How does a binder grip a surface that is both greasy and charged? Our target, an acyltransferase from Pseudomonadota, poses this problem: valine, leucine and isoleucine side chains lie beside lysines, arginine and acidic residues, and covering the former risks stripping water from the latter.

The target sequence is: TNVRHADVSLGKQVIVGSGSVILPGIKLYDGAAIGALSMVTKNCDAFGVYLGAPAKKIKERKRDLLNLELEIKN

Our starting nanobody is: DVQLVESGGGLVQPGGSLRLSCAASGDISNILADGWYRQAPGKQRELVATIYSDGSIQYADSVKGRFTISRDNAKNTVYLQMNSLRPEDTAVYYCNAFKRLSDYLEYMYWGQGTLVTVSS

A model of the two together, with the target as the first chain:
């Protein structure tokens, strides 16, 4: 069976905590952070902080994370 | 840093009850969620219950209706009341604090664990 549309997609600066499960087809947008041992059943918003099984958005990280990454690379 | 100390584990018969406590100390600011996890021999550690900073609560399906998580903010202590215990609840129980360290970083702090054995 072809399952290419079931792939997990990770944006830049995404953190996935140890032991977490991400269901097929889920997108984690830039800057999303997932705590350990979570089960991600829906797409995670950019810069969202998630935890739980199923994962729940708790908080947002600052959106200038991508700009900080560019500064570090320079 | 956050230090977490669990207590209240022990040996109990099926159908019995135990209450676990998790005392938090150190820099306990900006905790986003407190939780209980467990690890049975030969199995992966799994979520049992979480209480989020907004007061909402989540339980694993396997414990819903039998276990209750609560938090005493004055004592910085999280409890897990476990009723109607079954042999399959036997595990080391770990408390956990999910803390925002900065605008860009979160961290999971873990206790050392307390053993719960449910056996005839």
């Amino acid at each position: 069976t072809n399952v290419r549309h079931a792939d997990v997609s990770l944006g830049k600066q995404v953190i996935v905590g140890s032991g977490s499960v991400i269901l097929p087809g889920i997108k984690l947008y830039d800057g999303a952070a997932i705590g350990a041992l979570s089960m991600v059943t829906k797409n995670c918003d950019a810069f969202g902080v998630y935890l739980g099984a199923p994962a729940k958005k708790i908080k947002e990280r600052k959106r200038d994370l991508l700009n900080l990454e560019l500064e570090i690379k320079n | 840093d956050v230090q977490l100390v669990e207590s209240g584990g022990g040996l109990v018969q099926p159908g019995g009850s135990l209450r676990l406590s998790c005392a938090a100390s150190g820099d306990i600011s900006n905790i986003l969620a407190d939780g209980w996890y467990r690890q049975a021999p030969g199995k992966q550690r799994e979520l049992v219950a979480t209480i989020y900073s907004d007061g909402s609560i989540q339980y694993a399906d396997s414990v819903k209706g039998r276990f209750t998580i609560s938090r005493d903010n004055a004592k910085n202590t999280v409890y897990l009341q476990m009723n109607s215990l079954r042999p399959e609840d036997t595990a080391v129980y770990y408390c956990n604090a999910f803390k925002r360290l900065s605008d860009y970083l979160e961290y999971m702090y873990w206790g050392q664990g307390t053993l719960v054995t449910v056996s005839s």

All structures and binding effects here are computed estimates, and none has been checked by experiment. Numbering runs sequentially along each chain, without an antibody scheme.

At the start, binder Phe98 rests on target Gly35, Val49, Leu51 and Ile58. The binder's CDR2 gathers around target Lys56, and its CDR3 runs along the target from Lys59 to Leu65. Each trial modifies the best design so far, which we call the template, and only beneficial sets of changes are carried forward.

## Trial 1: positions 100 and 104

Arg100Glu with Tyr104Lys is predicted to be beneficial. Arg100 lay against target Lys59, a like charge; glutamate forms a salt bridge there, giving up a hydrogen bond to the target's Glu60 backbone. Lys104 keeps a backbone hydrogen bond to target Arg61 but sheds tyrosine's other contacts. Better charge matching may outweigh the losses, though we cannot separate the two changes. Both enter the template.

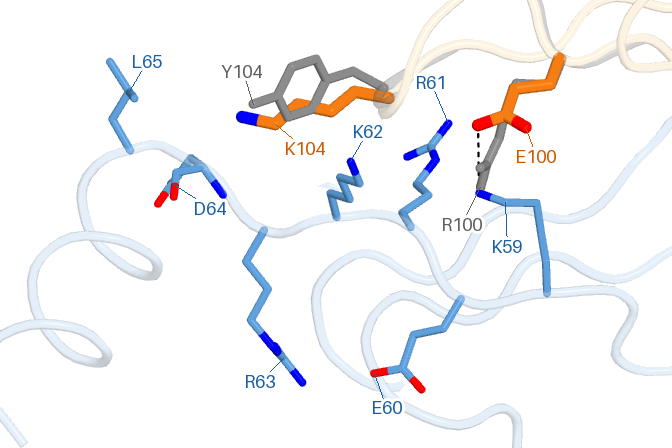
Arg100Glu and Tyr104Lys near target Lys59 to Leu65, with old side chains gray, new ones orange and target residues blue. Here and below, any dashes link polar atoms that lie close in one sampled model; the text counts only contacts that most of the models share.

## Trial 2: positions 105 and 106

The pair Leu105Ser and Glu106Asp is predicted to be deleterious. Leu105 only grazed target Arg61, and serine finds no lasting partner. Glu106 touched target Val49 and paired with Arg61, whereas aspartate, one carbon shorter, pairs with Lys59 instead. In this template, that seems a poor exchange.

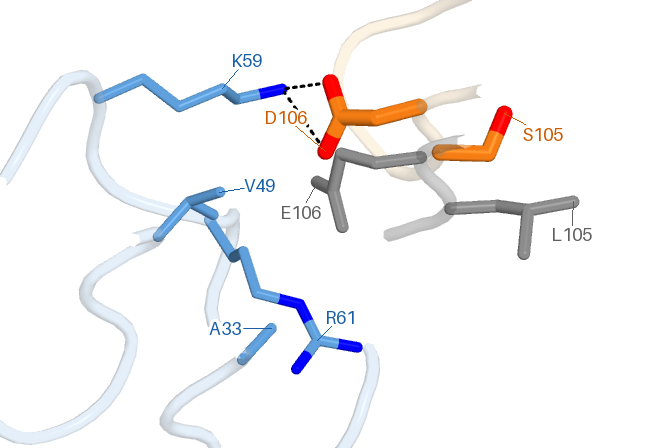
Leu105Ser and Glu106Asp beside target Val49, Lys59 and Arg61.

## Trial 3: positions 52 and 98

For Tyr52Leu with Phe98Tyr, the prediction is strongly deleterious. Leu52 still touches target Lys56 and Ile58 but cannot supply tyrosine's hydrogen bond to the Leu51 backbone. Tyr98 keeps phenylalanine's contacts while bringing a hydroxyl into nonpolar surroundings. Either the lost bond or the added hydroxyl could be responsible.

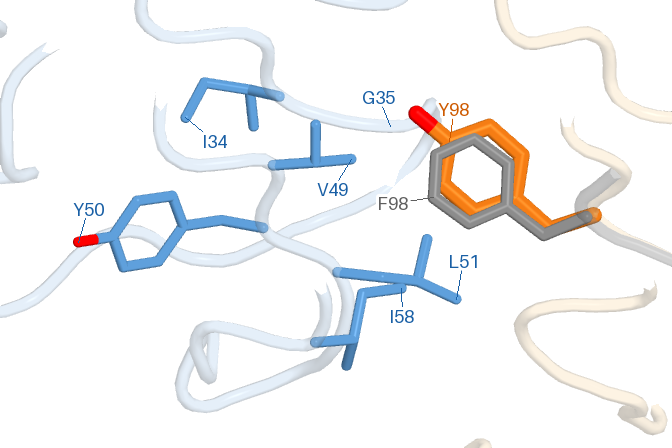
Phe98Tyr among target Gly35, Val49, Leu51 and Ile58.

## Trial 4: positions 32, 56 and 98

Together, Leu32Phe, Ser56Asn and Phe98Val are predicted to be strongly deleterious. No reliable binding pose emerges, so we can reason only from the old contacts. Leu32 lay on target Ile58 and Lys59, and Ser56 hydrogen-bonded to target Lys56. Larger replacements might crowd those sites, while valine might leave the hydrophobic patch beneath Phe98 poorly covered.

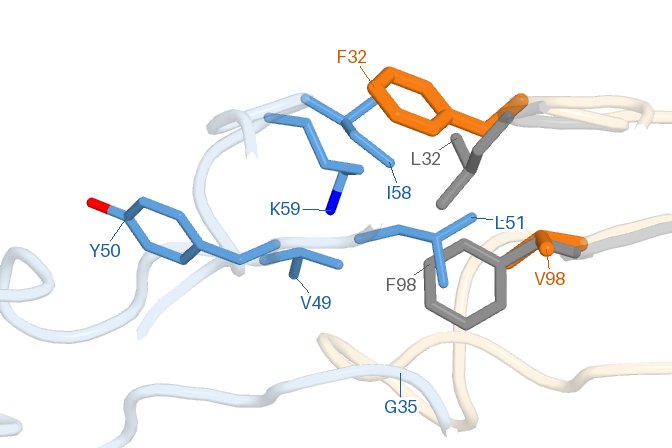
Leu32Phe and Phe98Val overlaid on the template's pose, near target Val49, Leu51, Ile58 and Lys59.

## Trial 5: positions 53, 100 and 107

Ser53Ala, Glu100Ser and Tyr107Arg are predicted to be beneficial as a set. Neither Ala53 nor Arg107 holds a steady contact. Ser100 replaces the salt bridge to target Lys59 with a hydrogen bond, and binder Ser102 and Glu106 gain contacts with that lysine. Binder Asp103 gains a backbone bond to target Lys62, although binder Met108 loses some packing. The loop may simply settle better. All three changes are kept.

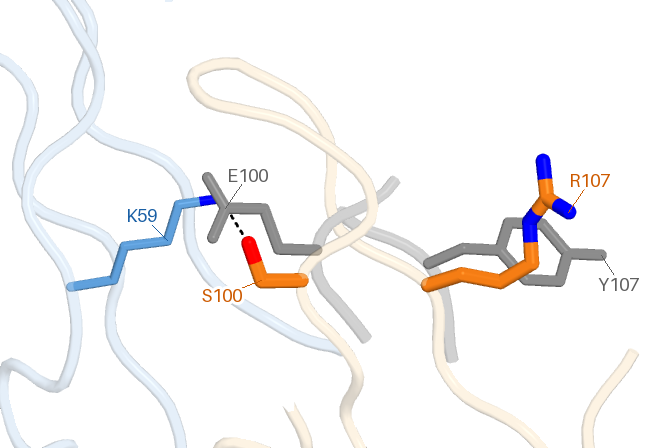
Glu100Ser and Tyr107Arg, shown with target Lys59.

## Trial 6: positions 53, 105 and 106

The combination of Ala53Ser, Leu105Ser and Glu106Asp is predicted to be beneficial, and becomes the template. Ser53 has no stable partner, but Ser105 hydrogen-bonds to target Glu69. Asp106 retains salt bridges to target Lys59 and Arg61 and adds backbone-to-backbone bonds with Glu69 and Glu71, as neighbouring strands do in a sheet.

Notice that the same changes at 105 and 106 were unfavorable in trial 2. This design differs from that one only by Ser100 and Arg107, so one or both apparently let the loop engage the target's C-terminal stretch.

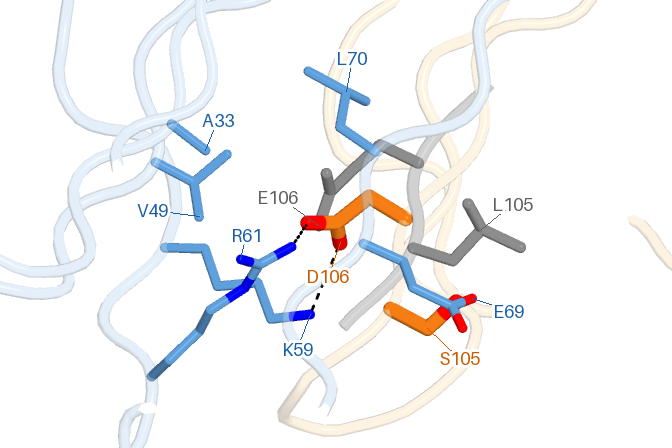
Leu105Ser and Glu106Asp with target Lys59, Arg61, Glu69 and Leu70.

## Trial 7: positions 32, 104 and 106

Next come Leu32Arg, Lys104Gln and Asp106Arg, predicted to be strongly deleterious. The variant cannot be placed with confidence. In the template, Lys104 now forms a salt bridge with target Asp64, which glutamine cannot do. Both arginines would bring positive charge toward target Lys59, and Arg106 toward Arg61 as well, so repulsion is plausible.

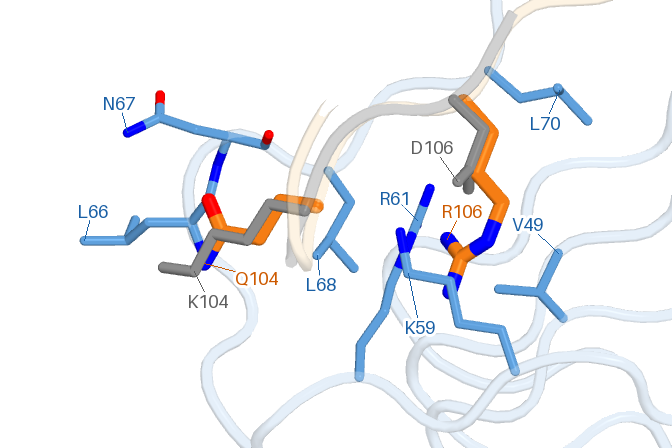
Lys104Gln and Asp106Arg overlaid on the template's pose, near target Lys59, Arg61 and Leu68.

## Trial 8: positions 54, 98 and 108

Asp54Thr, Phe98Asn and Met108Gln are predicted to be highly deleterious, and the pose is uncertain. Asp54 paired with target Lys56, Phe98 covered target Val49, Leu51, Ile58 and Leu70, and Met108 lay on target Gly35, Ala36, Leu51 and Ile72. Threonine removes a charge, and polar amides are probably poor substitutes on such greasy surfaces.

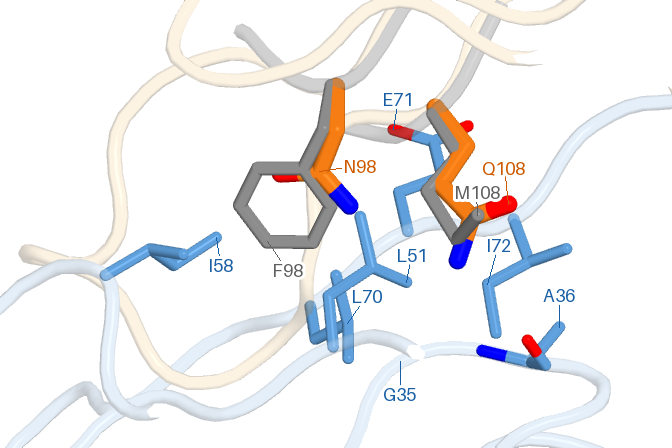
Phe98Asn and Met108Gln superimposed on the template's pose, by target Leu51, Ile58, Leu70 and Ile72.

## Trial 9: positions 52, 104 and 106

With Tyr52Phe, Lys104Tyr and Asp106Glu, the predicted effect is deleterious. Phe52 packs but lacks the hydroxyl that bonded to target Leu51. Tyr104 touches target Leu65 while losing the links to Asp64, Leu66, Leu68 and Glu69. Glu106 keeps its salt bridges but loses the backbone pairing, which suggests that charge alone does not capture aspartate's role.

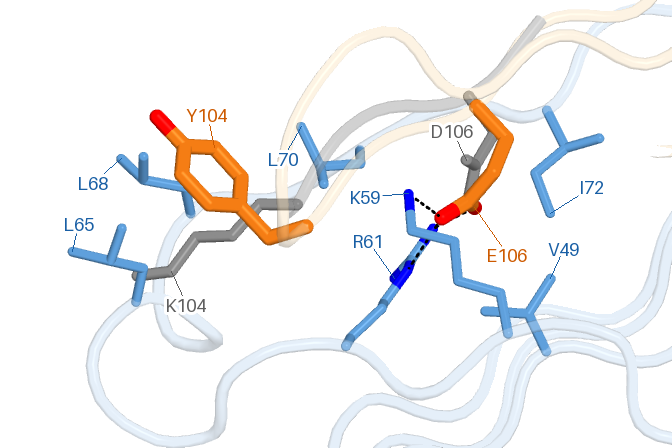
Lys104Tyr and Asp106Glu near target Lys59, Arg61, Leu65 and Leu68.

## Trial 10: positions 105, 106 and 107

Ser105Leu, Asp106Glu and Arg107Val are jointly predicted to be strongly deleterious. Leu105 loses the hydrogen bond to target Glu69, and Glu106 again lacks backbone pairing. The template's Arg107 lies against target Glu71 and Lys73, forming a salt bridge with the former; valine holds neither. The loop appears to release the target's C-terminal strand.

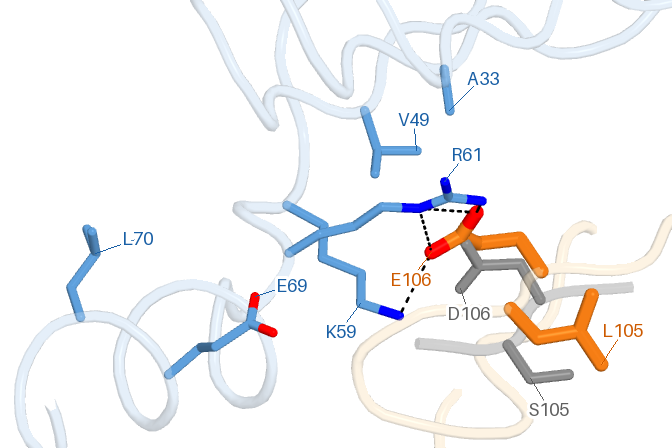
Ser105Leu and Asp106Glu beside target Val49, Lys59, Arg61 and Glu69.

## Trial 11: positions 100, 104 and 108

The prediction for Ser100Glu, Lys104Tyr and Met108Ala is sharply deleterious. Glu100 regains its salt bridge to target Lys59, but Tyr104 shifts to target Lys59 and Lys62, abandoning Asp64. Ala108 loses both methionine's packing and its backbone bonds to target Glu71 and Lys73. The recovered ion pair seems too little compensation.

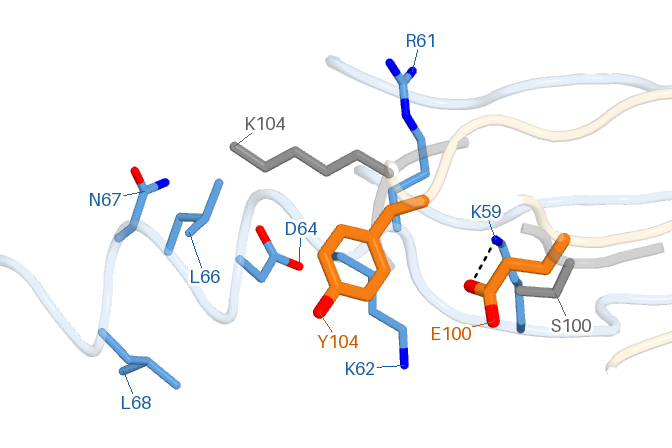
Ser100Glu and Lys104Tyr with target Lys59, Lys62 and Asp64.

## Trial 12: positions 103, 104 and 107

Now take Asp103Tyr, Lys104Glu and Arg107Lys, a set predicted to be strongly deleterious. Asp103 engaged target Lys59, Arg61 and Lys62, while Lys104 and Arg107 paired with target acids. None of the replacements keeps a steady contact, even the still-positive Lys107. Repulsion between Glu104 and target Asp64 may contribute.

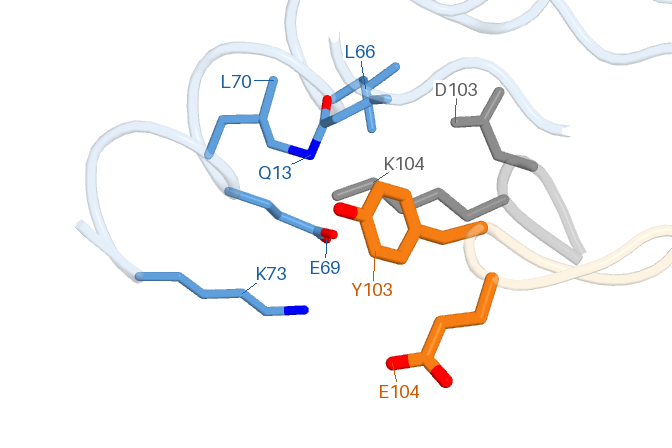
Asp103Tyr and Lys104Glu, with the template laid onto the variant's pose, near target Leu66, Glu69, Leu70 and Lys73.

## Trial 13: positions 58, 102 and 107

Gln58Tyr, Ser102Glu and Arg107Asn are predicted to be highly deleterious, with no dependable model of the complex. Binder Gln58 hydrogen-bonded to the target backbone at Ala53 and Pro54, where a bulky ring may not fit. Asn107 cannot form the salt bridge to target Glu71. Ser102 bonded through its backbone, so its contacts say little about glutamate.

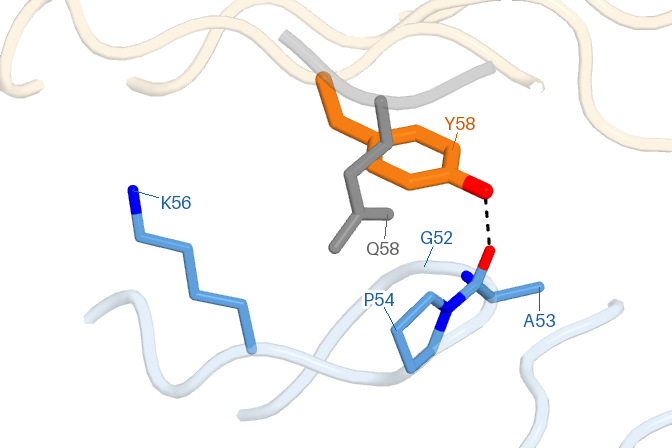
Gln58Tyr next to target Gly52, Ala53, Pro54 and Lys56.

## Trial 14: positions 98, 104 and 105

For Phe98His, Lys104Pro and Ser105Glu, we get a strongly deleterious prediction. The pose is unresolved, but each change offers a possible cause. Histidine is more polar than phenylalanine on the hydrophobic patch. Proline removes lysine's charge and backbone NH in a hydrogen-bonded segment. Glutamate would face target Glu69, a like charge.

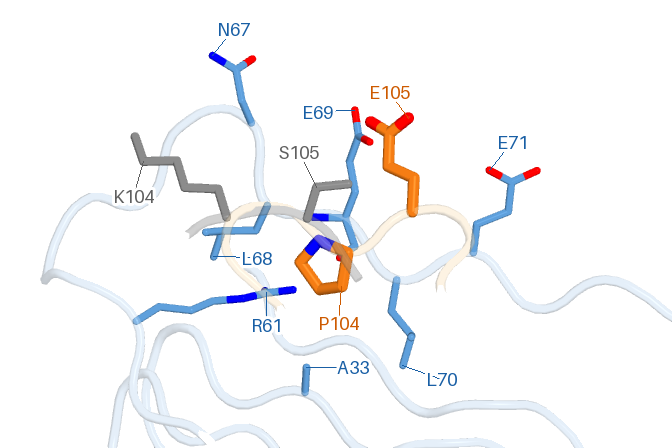
Lys104Pro and Ser105Glu overlaid on the template's pose, near target Arg61, Leu68 and Glu69.

## Trial 15: positions 103, 105 and 107

The set Asp103Arg, Ser105Ile and Arg107Gln is predicted to be strongly deleterious, and yields no trustworthy pose. Judging from the template, Arg103 would sit beside the target's positive Arg61 and Lys62. Ile105 has no hydroxyl for target Glu69, and Gln107 no charge for target Glu71.

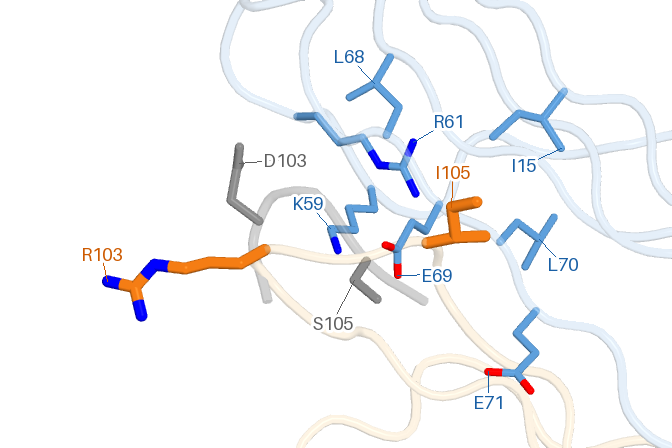
Asp103Arg and Ser105Ile superimposed on the template's pose, by target Lys59, Arg61 and Glu69.

## Trial 16: positions 52, 102 and 106

Combining Tyr52Ser, Ser102Ile and Asp106His is predicted to be highly deleterious. The binder's placement is uncertain. Serine is probably too short to reproduce Tyr52's contacts with target Leu51, Lys56 and Ile58, and histidine lacks the negative charge that paired with target Lys59 and Arg61. The part played by Ile102 is unclear.

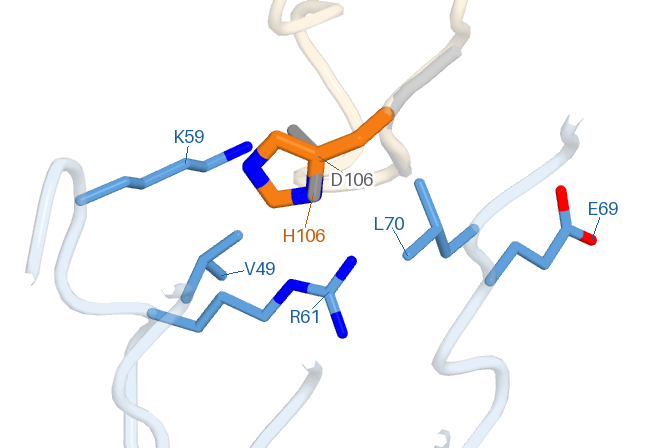
Asp106His overlaid on the template's pose, among target Lys59, Arg61 and Glu69.

## Trial 17: positions 104, 107 and 108

Lys104Tyr, Arg107Tyr and Met108Glu are predicted to be strongly deleterious. Tyr104 touches target Lys62 and Asp64 without a salt bridge, and Tyr107 finds no lasting partner. Glu108 touches target Ala36 and bonds to its backbone, but loses methionine's other contacts. Once more, the hold on the C-terminal strand seems to give way.

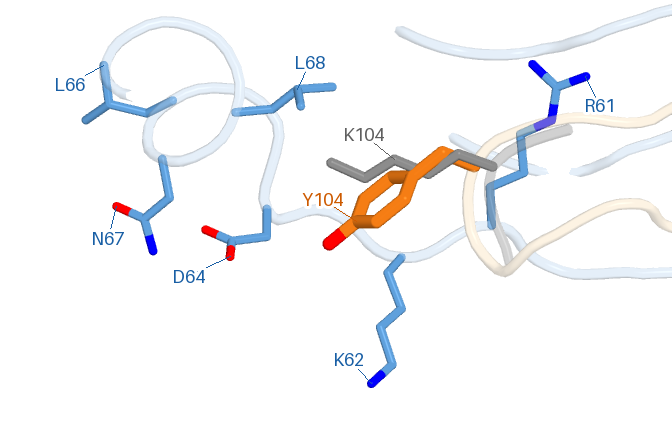
Lys104Tyr near target Arg61, Lys62 and Asp64.

## Trial 18: positions 32, 52 and 102

With Leu32Arg, Tyr52Ile and Ser102Ala, the prediction is strongly deleterious, and no convincing pose is found. Arg32 would put positive charge beside target Lys59, and Ile52 cannot make tyrosine's bond to target Leu51. Alanine could in principle keep Ser102's backbone bond, but we cannot apportion the effect.

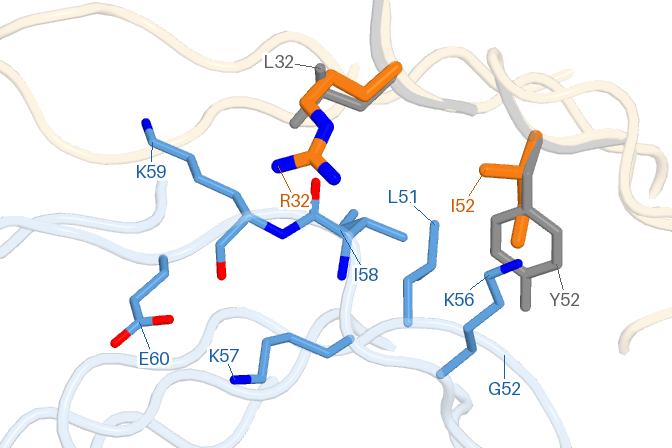
Leu32Arg and Tyr52Ile overlaid on the template's pose, near target Leu51, Lys56, Ile58 and Lys59.

## What the predictions favor

The best design is the template from trial 6, predicted to be far better than the start and modelled with a confident interface. Its net changes all lie in CDR3: Arg100Ser, Tyr104Lys, Leu105Ser, Glu106Asp and Tyr107Arg.

Its sequence is: DVQLVESGGGLVQPGGSLRLSCAASGDISNILADGWYRQAPGKQRELVATIYSDGSIQYADSVKGRFTISRDNAKNTVYLQMNSLRPEDTAVYYCNAFKSLSDKSDRMYWGQGTLVTVSS

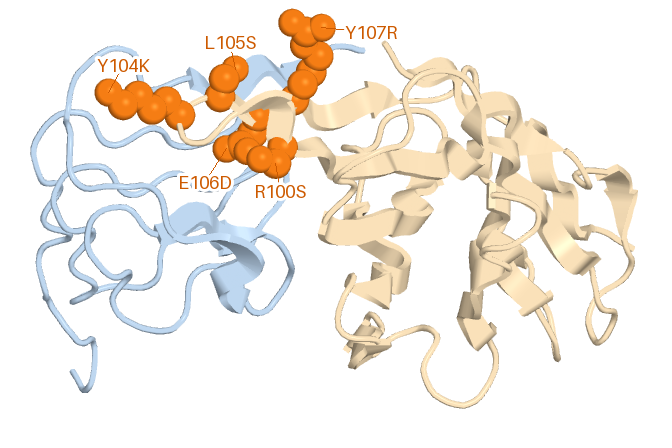
The whole final complex, target pale blue and binder pale orange, with side chains that differ from the start as orange spheres.

So what does this target want? Every trial combines changes, so preferences at single positions remain inferences. The predictions favor hydrophobic cover from binder Leu32, Phe98 and Met108 over the target surface around Leu51, Ile58, Leu70 and Ile72. Beside it, they favor binder Tyr52 and Gln58 bonding to the target backbone, with binder Asp54 and Ser56 meeting target Lys56.

Along CDR3, they favor small polar residues at 100 and 105, and charges matched locally: Asp103 near target Lys62, Lys104 with target Asp64, Asp106 with target Lys59 and Arg61, and Arg107 with target Glu71. In this arrangement, binder positions 104, 106 and 108 pair their backbones with the target's C-terminal strand.

The things to avoid appear to be polar or undersized residues on the hydrophobic patch, positive charge facing target Lys59 and Arg61, and changes that undo the backbone pairing. Above all, the predictions favor treating the loop as a unit, since Ser105 and Asp106 help only with suitable neighbours.